Mutating a minibinder against a YraN family protein

The target is a YraN family protein from Membranihabitans: MVKLSTYELGQKGERIAAAYLRTKGYTIIALNWRQSTLEVDIIAQDQNILVFIEVKYRSDERYGRPAEFITERQMQNLAIAAGHYLEEHKFDGPCRFDVIGIVAKAPPHYSIRHYVDAFFPGW

The starting minibinder is: QTLIELDIYPEEIGEEDGELIYRVTATLTREDDDESVPDTRETFTRIVRVPKAVLGDGSLGFLFDEDGNPLVLIDADDDVVVIQ

Co-folded model of the target and the binder:
């Protein structure tokens, strides 16, 4: 017996986000990139733009704040990690920071929210 | 800033000849911070057949490419496999 499984796929959110990005023509460069304490959920390329992506899981909490919002600290950490990646790989083209939220709604319904150019790190 | 939202509503509607039959509806919206760029909304509905033999004990997910063609995701073991 096969179960409808959008809920079960939520447990692999970065892989779902990567599949979504591929349907939009992105090339996935890395999943869960780590260096020392630095982390980036997804590094991808949108044509000539290198994209650093944070993936968030949205809960159906009754509070007003969406779980997919990225905090100022998270933005700073992601920007620091991206800077290290850019230097190590000697990339001097344009880059961008995105947020992807995967939202489990009333099963089997779900949504993907992709915030393109979600923030500017102030470099 | 652009917000792209994909809402996915899969519904199992039957089983025939060893395949599960799903009616999958998705709504794709685009919103831009630039008020001169109009919001867009597209809805796709597709019938998707999934062979039970290919699915096995895995779990199903659905996506759509930019042309509205469905992609079937099968979550089995430590991987997510895409069937076009």
């Amino acid at each position: 017996m096969v179960k409808l499984s959008t809920y079960e796929l939520g447990q692999k959110g970065e892989r779902i986000a990567a599949a979504y990005l591929r349907t939009k023509g992105y090339t996935i460069i890395a999943l869960n990139w780590r260096q020392s304490t630095l982390e980036v959920d997804i590094i991808a390329q949108d044509q000539n733009i290198l994209v650093f992506i944070e993936v968030k899981y949205r809960s159906d909490e009754r509070y007003g704040r969406p779980a997919e919002f990225i905090t100022e600290r998270q933005m700073q950490n992601l920007a620091i990690a991206a800077g290290h990646y850019l230097e190590e790989h000697k990339f001097d083209g344009p880059c961008r920071f995105d947020v992807i939220g995967i939202v489990a709604k009333a099963p089997p319904h779900y949504s993907i929210r992709h915030y393109v150019d979600a923030f500017f790190p102030g470099w | 800033q652009t917000l792209i939202e994909l809402d996915i509503y899969p519904e199992e509607i039957g089983e025939e000849d060893g395949e599960l039959i799903y009616r999958v509806t998705a709504t794709l919206t685009r919103e831009d911070d630039d008020e001169s760029v109009p919001d867009t909304r597209e809805t796709f509905t597709r019938i998707v057949r999934v062979p039970k033999a290919v699915l096995g004990d895995g779990s199903l997910g659905f996506l759509f490419d930019e042309d509205g063609n469905p992609l079937v995701l099968i979550d089995a073991d430590d991987d997510v496999v895409v069937i076009q």

All structures and binding outcomes here are computer predictions, not measurements.

What does E66D+L73Y+D78P do? Binder loop residue E66 rests against target K24, while L73 grazes target A19 and D78 skims target K12 and R15. Predicted affinity rises, and this becomes the parent sequence, the base for further mutations. D66 forms a salt bridge with K24, P78 settles on target R15, I16 and A19, and binder D77 pairs with R15. Both charge pairing and packing may contribute.

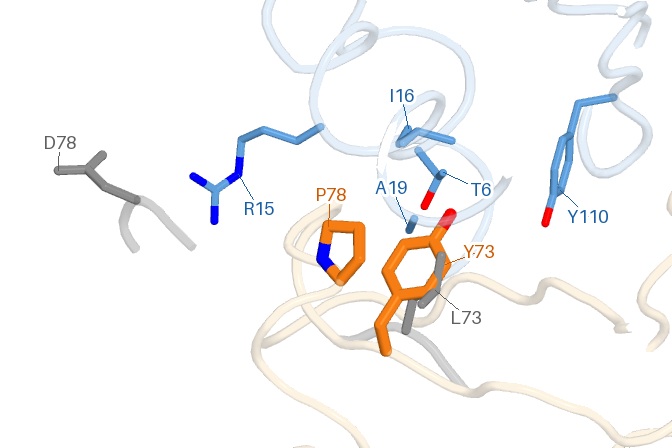
D78P and L73Y near target R15, I16 and A19, with the old binder overlaid on the new pose (old side chains gray, new orange, target blue). Throughout, dashed lines are the polar contacts of just the one model drawn; the text goes by what most predictions agree on, which may be fewer bonds.

How about E35P+G61F+L63F? Loop residue E35 has no stable partner, G61 brushes target Y110, and L63 meets target helix residues A19 and Y20. Predicted affinity holds level, so the parent sequence stays. F61 reaches target L4 and I16, and F63 adds target I16, T23 and I112, yet the extra contact brings no net benefit.

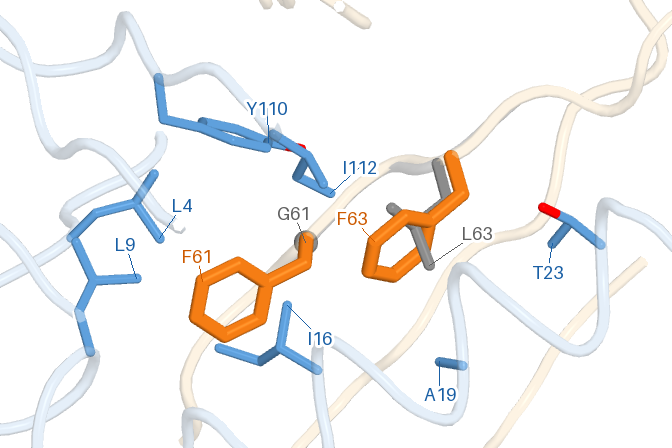
L63F and G61F beside target L4, I16, A19 and I112.

What follows from I4L+E5R+S59D? In the binder's first strand, I4 makes a backbone hydrogen bond with target H114 and E5 a salt bridge with target R113; elsewhere, S59 skims target K3. Predicted affinity falls sharply, and no reliable bound arrangement emerges. Repulsion between R5 and R113 is a plausible cause.

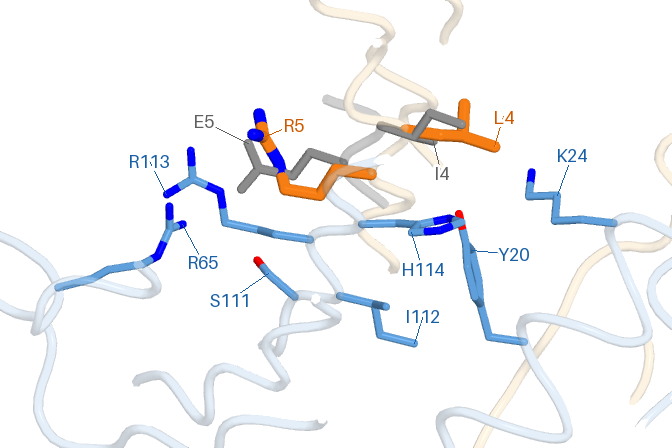
I4L and E5R, overlaid on the earlier pose, near target R113 and H114.

And I4H+F62T+D75W? The backbones of I4 and F62 bond to target H114 and Y110, while D75 grazes target K12. This step is predicted to weaken binding greatly. H4 keeps its bond, but T62 disengages and the binder shifts, losing L63's helix packing and D66's salt bridge. The new side chains may disturb how the binder sits.

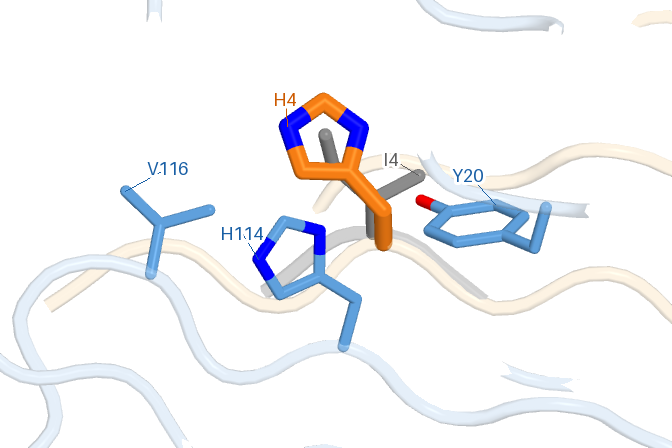
I4H with target Y20, H114 and V116.

Where does E5R+L28Y+L55I lead? E5 pairs with target R113, L28 brushes target K24, and L55 has no lasting contact. Predicted affinity falls. Y28 leans on K24 in a shifted pose, but R5 puts a positive charge beside R113, probably turning attraction into repulsion.

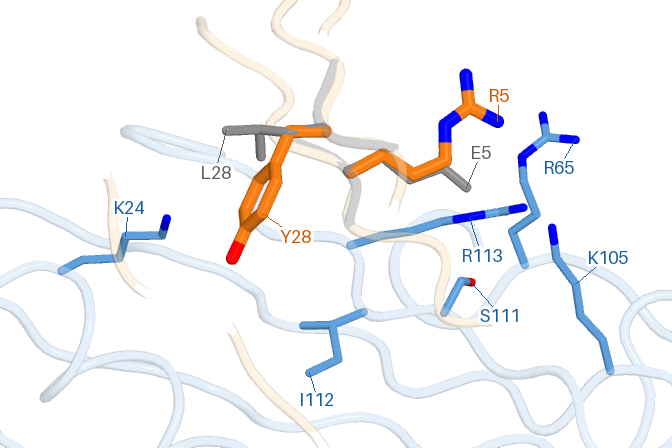
E5R and L28Y near target R113 and K24.

What comes of P10A+L28S+L60W? P10 lies against target P108, while L28 and L60 skim target K24 and V2. The mutations are predicted to weaken binding. A10 gains a backbone bond to P108, but S28 and W60 find no partner, and binder D77 and P78 release target R15. Lost packing may outweigh the new bond.

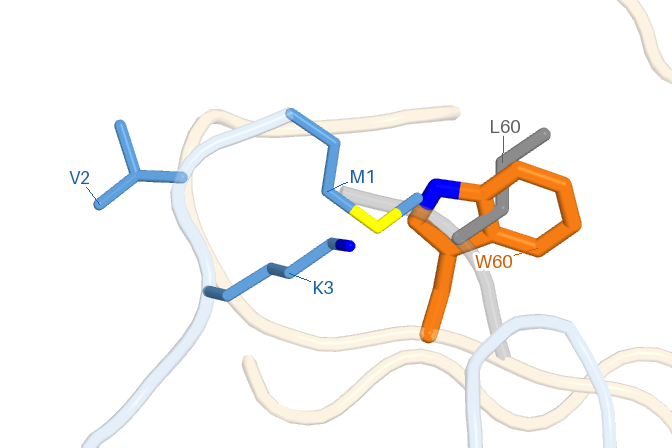
L60W with target M1, V2 and K3.

How does L3Q+L63I+D77V fare? L3 covers target R113 and Y115, L63 sits on the target helix, and D77 pairs with target R15. Predicted affinity falls steeply. Although I63 adds target T23, Q3 leaves R113 and V77 cannot form a salt bridge; either loss could matter.

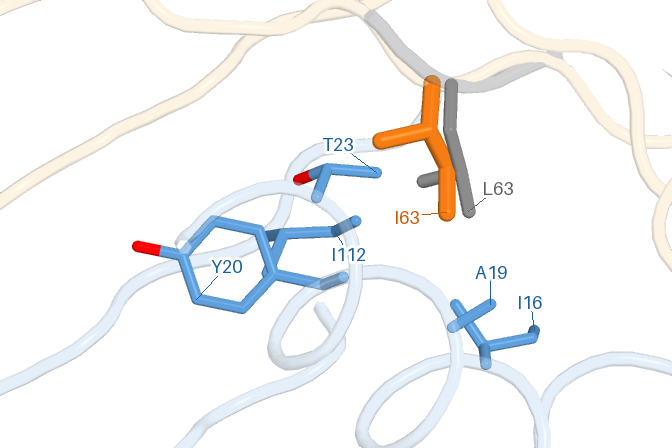
L63I against target A19, Y20 and T23.

What about E5K+L55P+L63K? E5 pairs with target R113, L55 lies in a loop without a partner, and L63 touches target A19 and Y20. This step is predicted to weaken binding severely. K5 loses the salt bridge, K63 leaves the helix, and the pose moves. Lysine seems ill suited both to a positive neighbor and to a largely nonpolar patch.

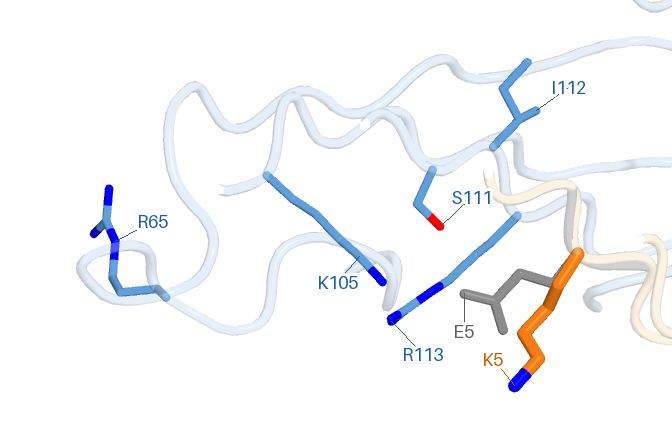
E5K near target S111 and R113.

What happens with Q1M+I8V+G61F? Q1 touches target A118, I8 bonds and packs with target Y110, and G61 only brushes that tyrosine. Predicted affinity rises, giving a new parent sequence. Binder M1 spreads across target Y115, D117 and A118, V8 keeps its contacts, and F61 covers target L4, I16 and Y110. Added nonpolar packing probably helps, even as binder D77 and P78 let go of target R15.

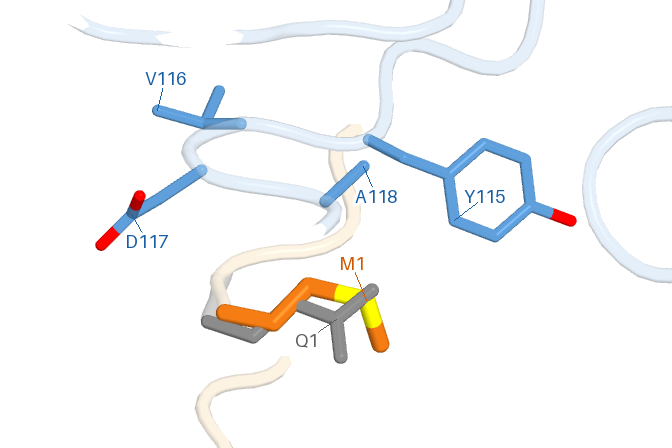
Q1M beside target Y115, D117 and A118.

How does Y9F+L63Y+D65G compare? Y9 lies on target P108 and H109, L63 now spans target A19, Y20 and T23, and D65 meets T23. Predicted affinity falls a long way. Y63 hydrogen bonds to the backbone of target I16, but F9 loses P108 and binder F61 loses target L4. Burying a hydroxyl may be costly, and glycine may loosen the binder's fourth strand.

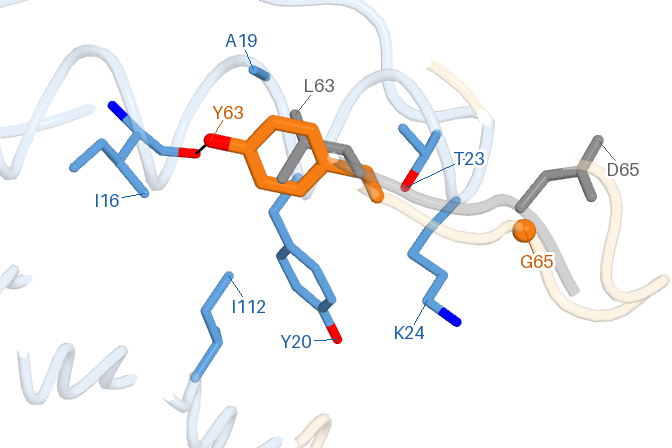
L63Y and D65G near target I16, Y20, T23 and K24.

What does L3N+D7E change? L3 covers target R113 and Y115, while D7 pairs with target K105 and contacts target H109 and S111. The pair is predicted to weaken binding. N3 loses R113, and E7 keeps the salt bridge but loses H109, suggesting that length matters alongside charge.

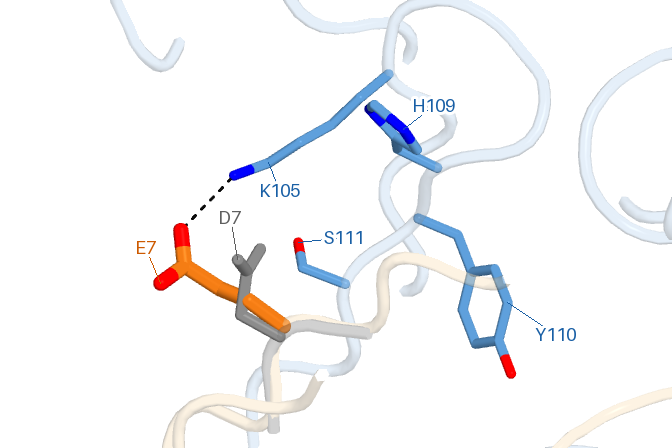
D7E with target K105, H109 and S111.

And the aromatic swaps F62W+Y73F? F62's backbone bonds to target Y110, and Y73 now rests on target R15, I16 and A19. Predicted affinity falls. W62 keeps the bond, but F73 loses I16 and binder D7 parts from target H109. The bulkier tryptophan might nudge the first strand.

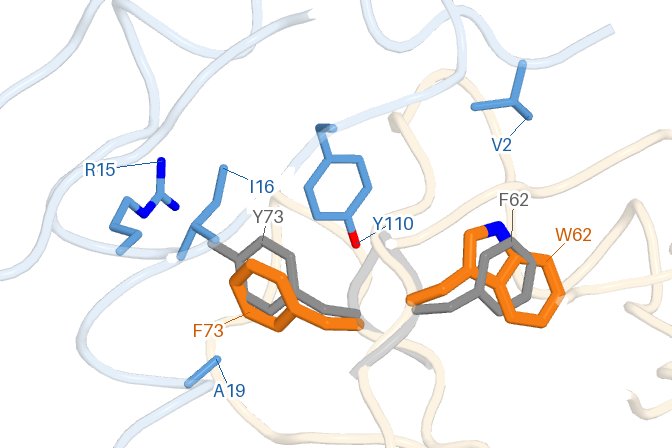
Y73F and F62W near target R15, I16, A19 and Y110.

What is the effect of F62Y+L71A? F62 bonds to target Y110, and L71, in the fifth strand, touches target T23. This step is predicted to weaken binding greatly. Y62 retains the bond, but A71 no longer reaches the target, and binder P10 and F61 lose some packing. The shorter side chain or the added hydroxyl could be responsible.

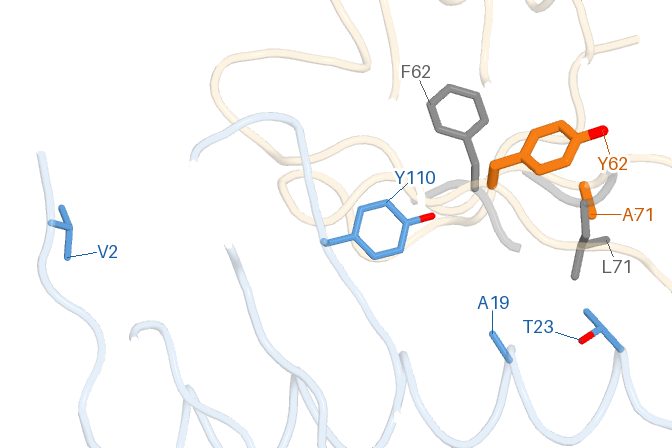
F62Y and L71A with target Y110 and T23.

Where does E12A+D65E+Y73N land? E12 grazes target M1, D65 meets target T23, and Y73 lies along the target helix. Predicted affinity is essentially unchanged, and the parent sequence stays. E65 and N73 make only glancing contact, but A12 settles on target M1 and binder A76 and P78 engage the helix, perhaps compensating.

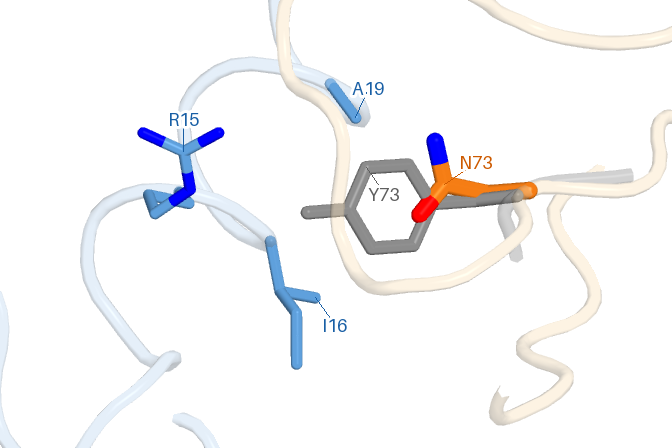
Y73N near target R15, I16 and A19.

How about L6F+V8A+D66S? L6 and V8 make backbone bonds with target I112 and Y110, and D66 pairs with target K24. Predicted affinity falls. The backbone bonds survive and F6 adds packing, but S66 gives up the salt bridge and binder D7 loses target H109, which together may explain the decline.

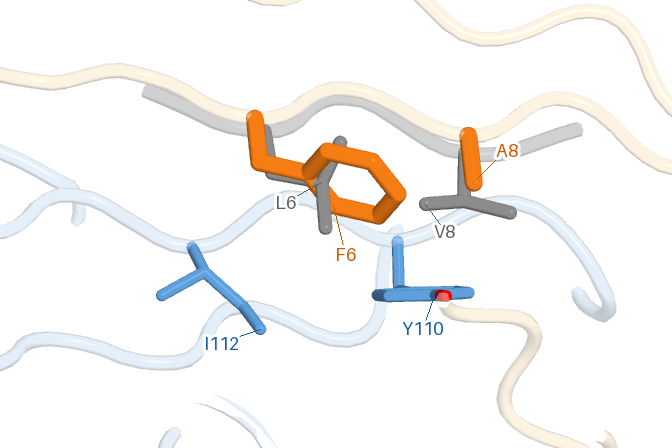
L6F and V8A beside target Y110 and I112.

What does E5T+V8F+P10T bring? E5 pairs with target R113, V8 touches target Y110, and P10 sits on target P108 and Y110. The mutations are predicted to weaken binding. F8 keeps Y110 and T10 bonds to P108's backbone, but T5 lacks the salt bridge and binder D7 sheds contacts. Losing the acid is a likely contributor.

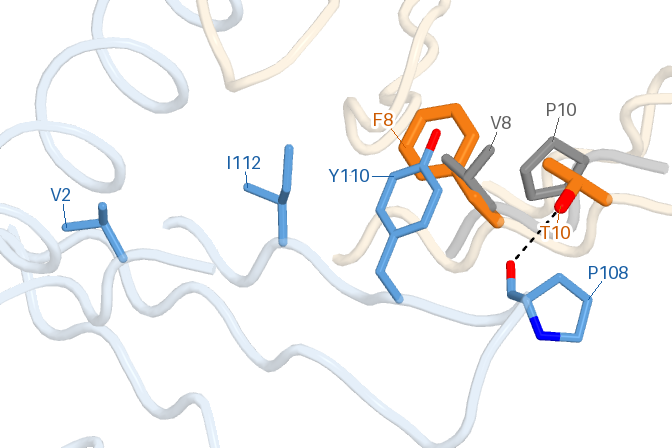
V8F and P10T near target P108 and Y110.

What results from L71F+V81L? L71 touches target T23, while V81, in the sixth strand, has no lasting contact. This step is predicted to strengthen binding and becomes the parent sequence. F71 stays on T23, and L81 reaches target A19, R22 and T23. The larger nonpolar side chains probably cover the helix more fully.

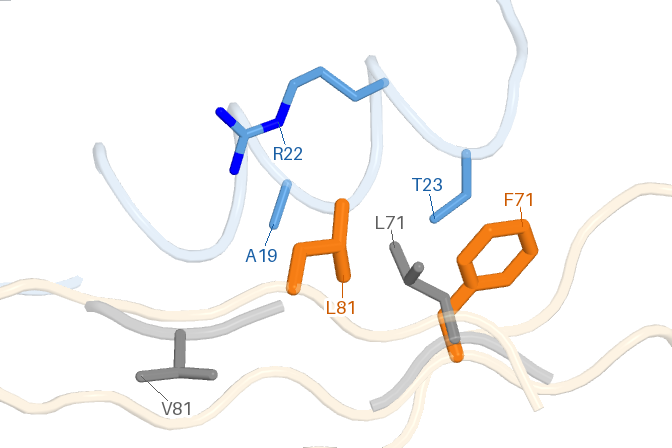
V81L and L71F near target A19, R22 and T23, with the old binder overlaid on the new pose.

How does Y9E+L63F+P78D turn out? Y9 lies on target P108 and H109, L63 meets the target helix, and P78 now has no stable partner. Predicted affinity falls. F63 broadens its contacts and D78 stays free, while E9 only skims H109, so lost aromatic packing is a reasonable suspect.

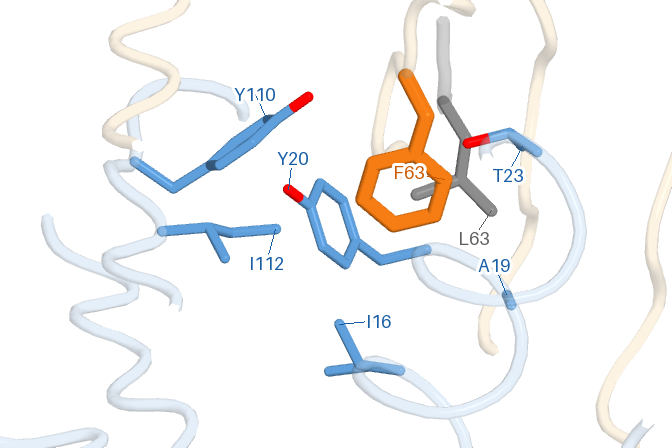
L63F among target I16, Y20, Y110 and I112.

And L63F+I83L? L63 spans target A19, Y20 and T23, while I83 makes no lasting contact. Predicted affinity stays about the same, so neither mutation is kept. L83 remains unengaged, and F63 adds target I16 and I112, but binder F61 and Y73 lose target L4 and R15, apparently an even trade.

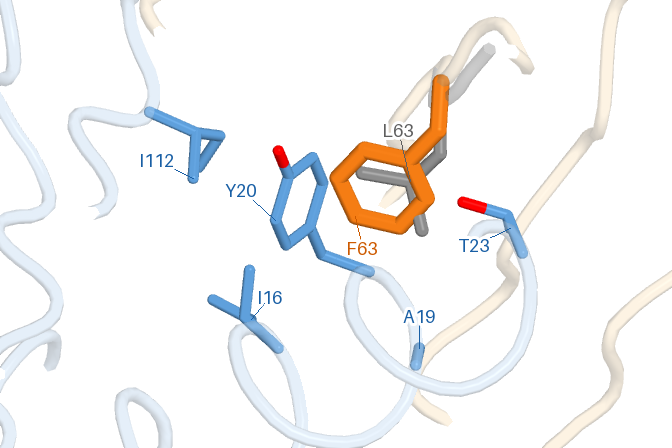
L63F against target I16, A19, Y20, T23 and I112.

The best design carries Q1M+I8V+G61F+E66D+L71F+L73Y+D78P+V81L, has a confidently modelled interface, and is predicted to bind far more strongly than the start: MTLIELDVYPEEIGEEDGELIYRVTATLTREDDDESVPDTRETFTRIVRVPKAVLGDGSLFFLFDDDGNPFVYIDADPDVLVIQ

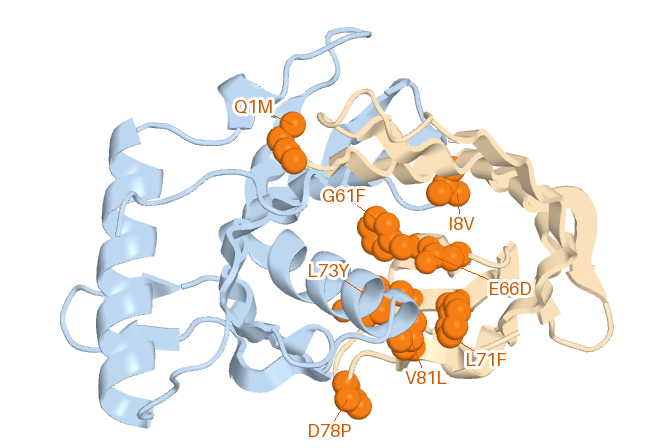
The final complex, with the target pale blue, the binder pale orange and side chains that differ from the start as orange spheres.

The predictions favor a binder whose first strand pairs, through the backbone at positions 2, 4, 6 and 8, with target V116, H114, I112 and Y110. Along that strand they favor leucine at 3, an aromatic ring at 9 and proline at 10, with methionine just before it at 1. They also favor acids facing the target's positive charges: binder E5 at target R113, D7 at target K105 and D66 at target K24.

Against the target helix, the preference is for sizable nonpolar side chains at binder positions 61, 63, 71 and 81, with phenylalanine at 63 offering no evident advantage over leucine. Variants with a positive charge at 5, a polar residue at 3, lysine or tyrosine at 63, alanine at 71 or a replacement for F62 all have lower predicted affinity. Because the mutations come in groups, each single-position preference remains an inference.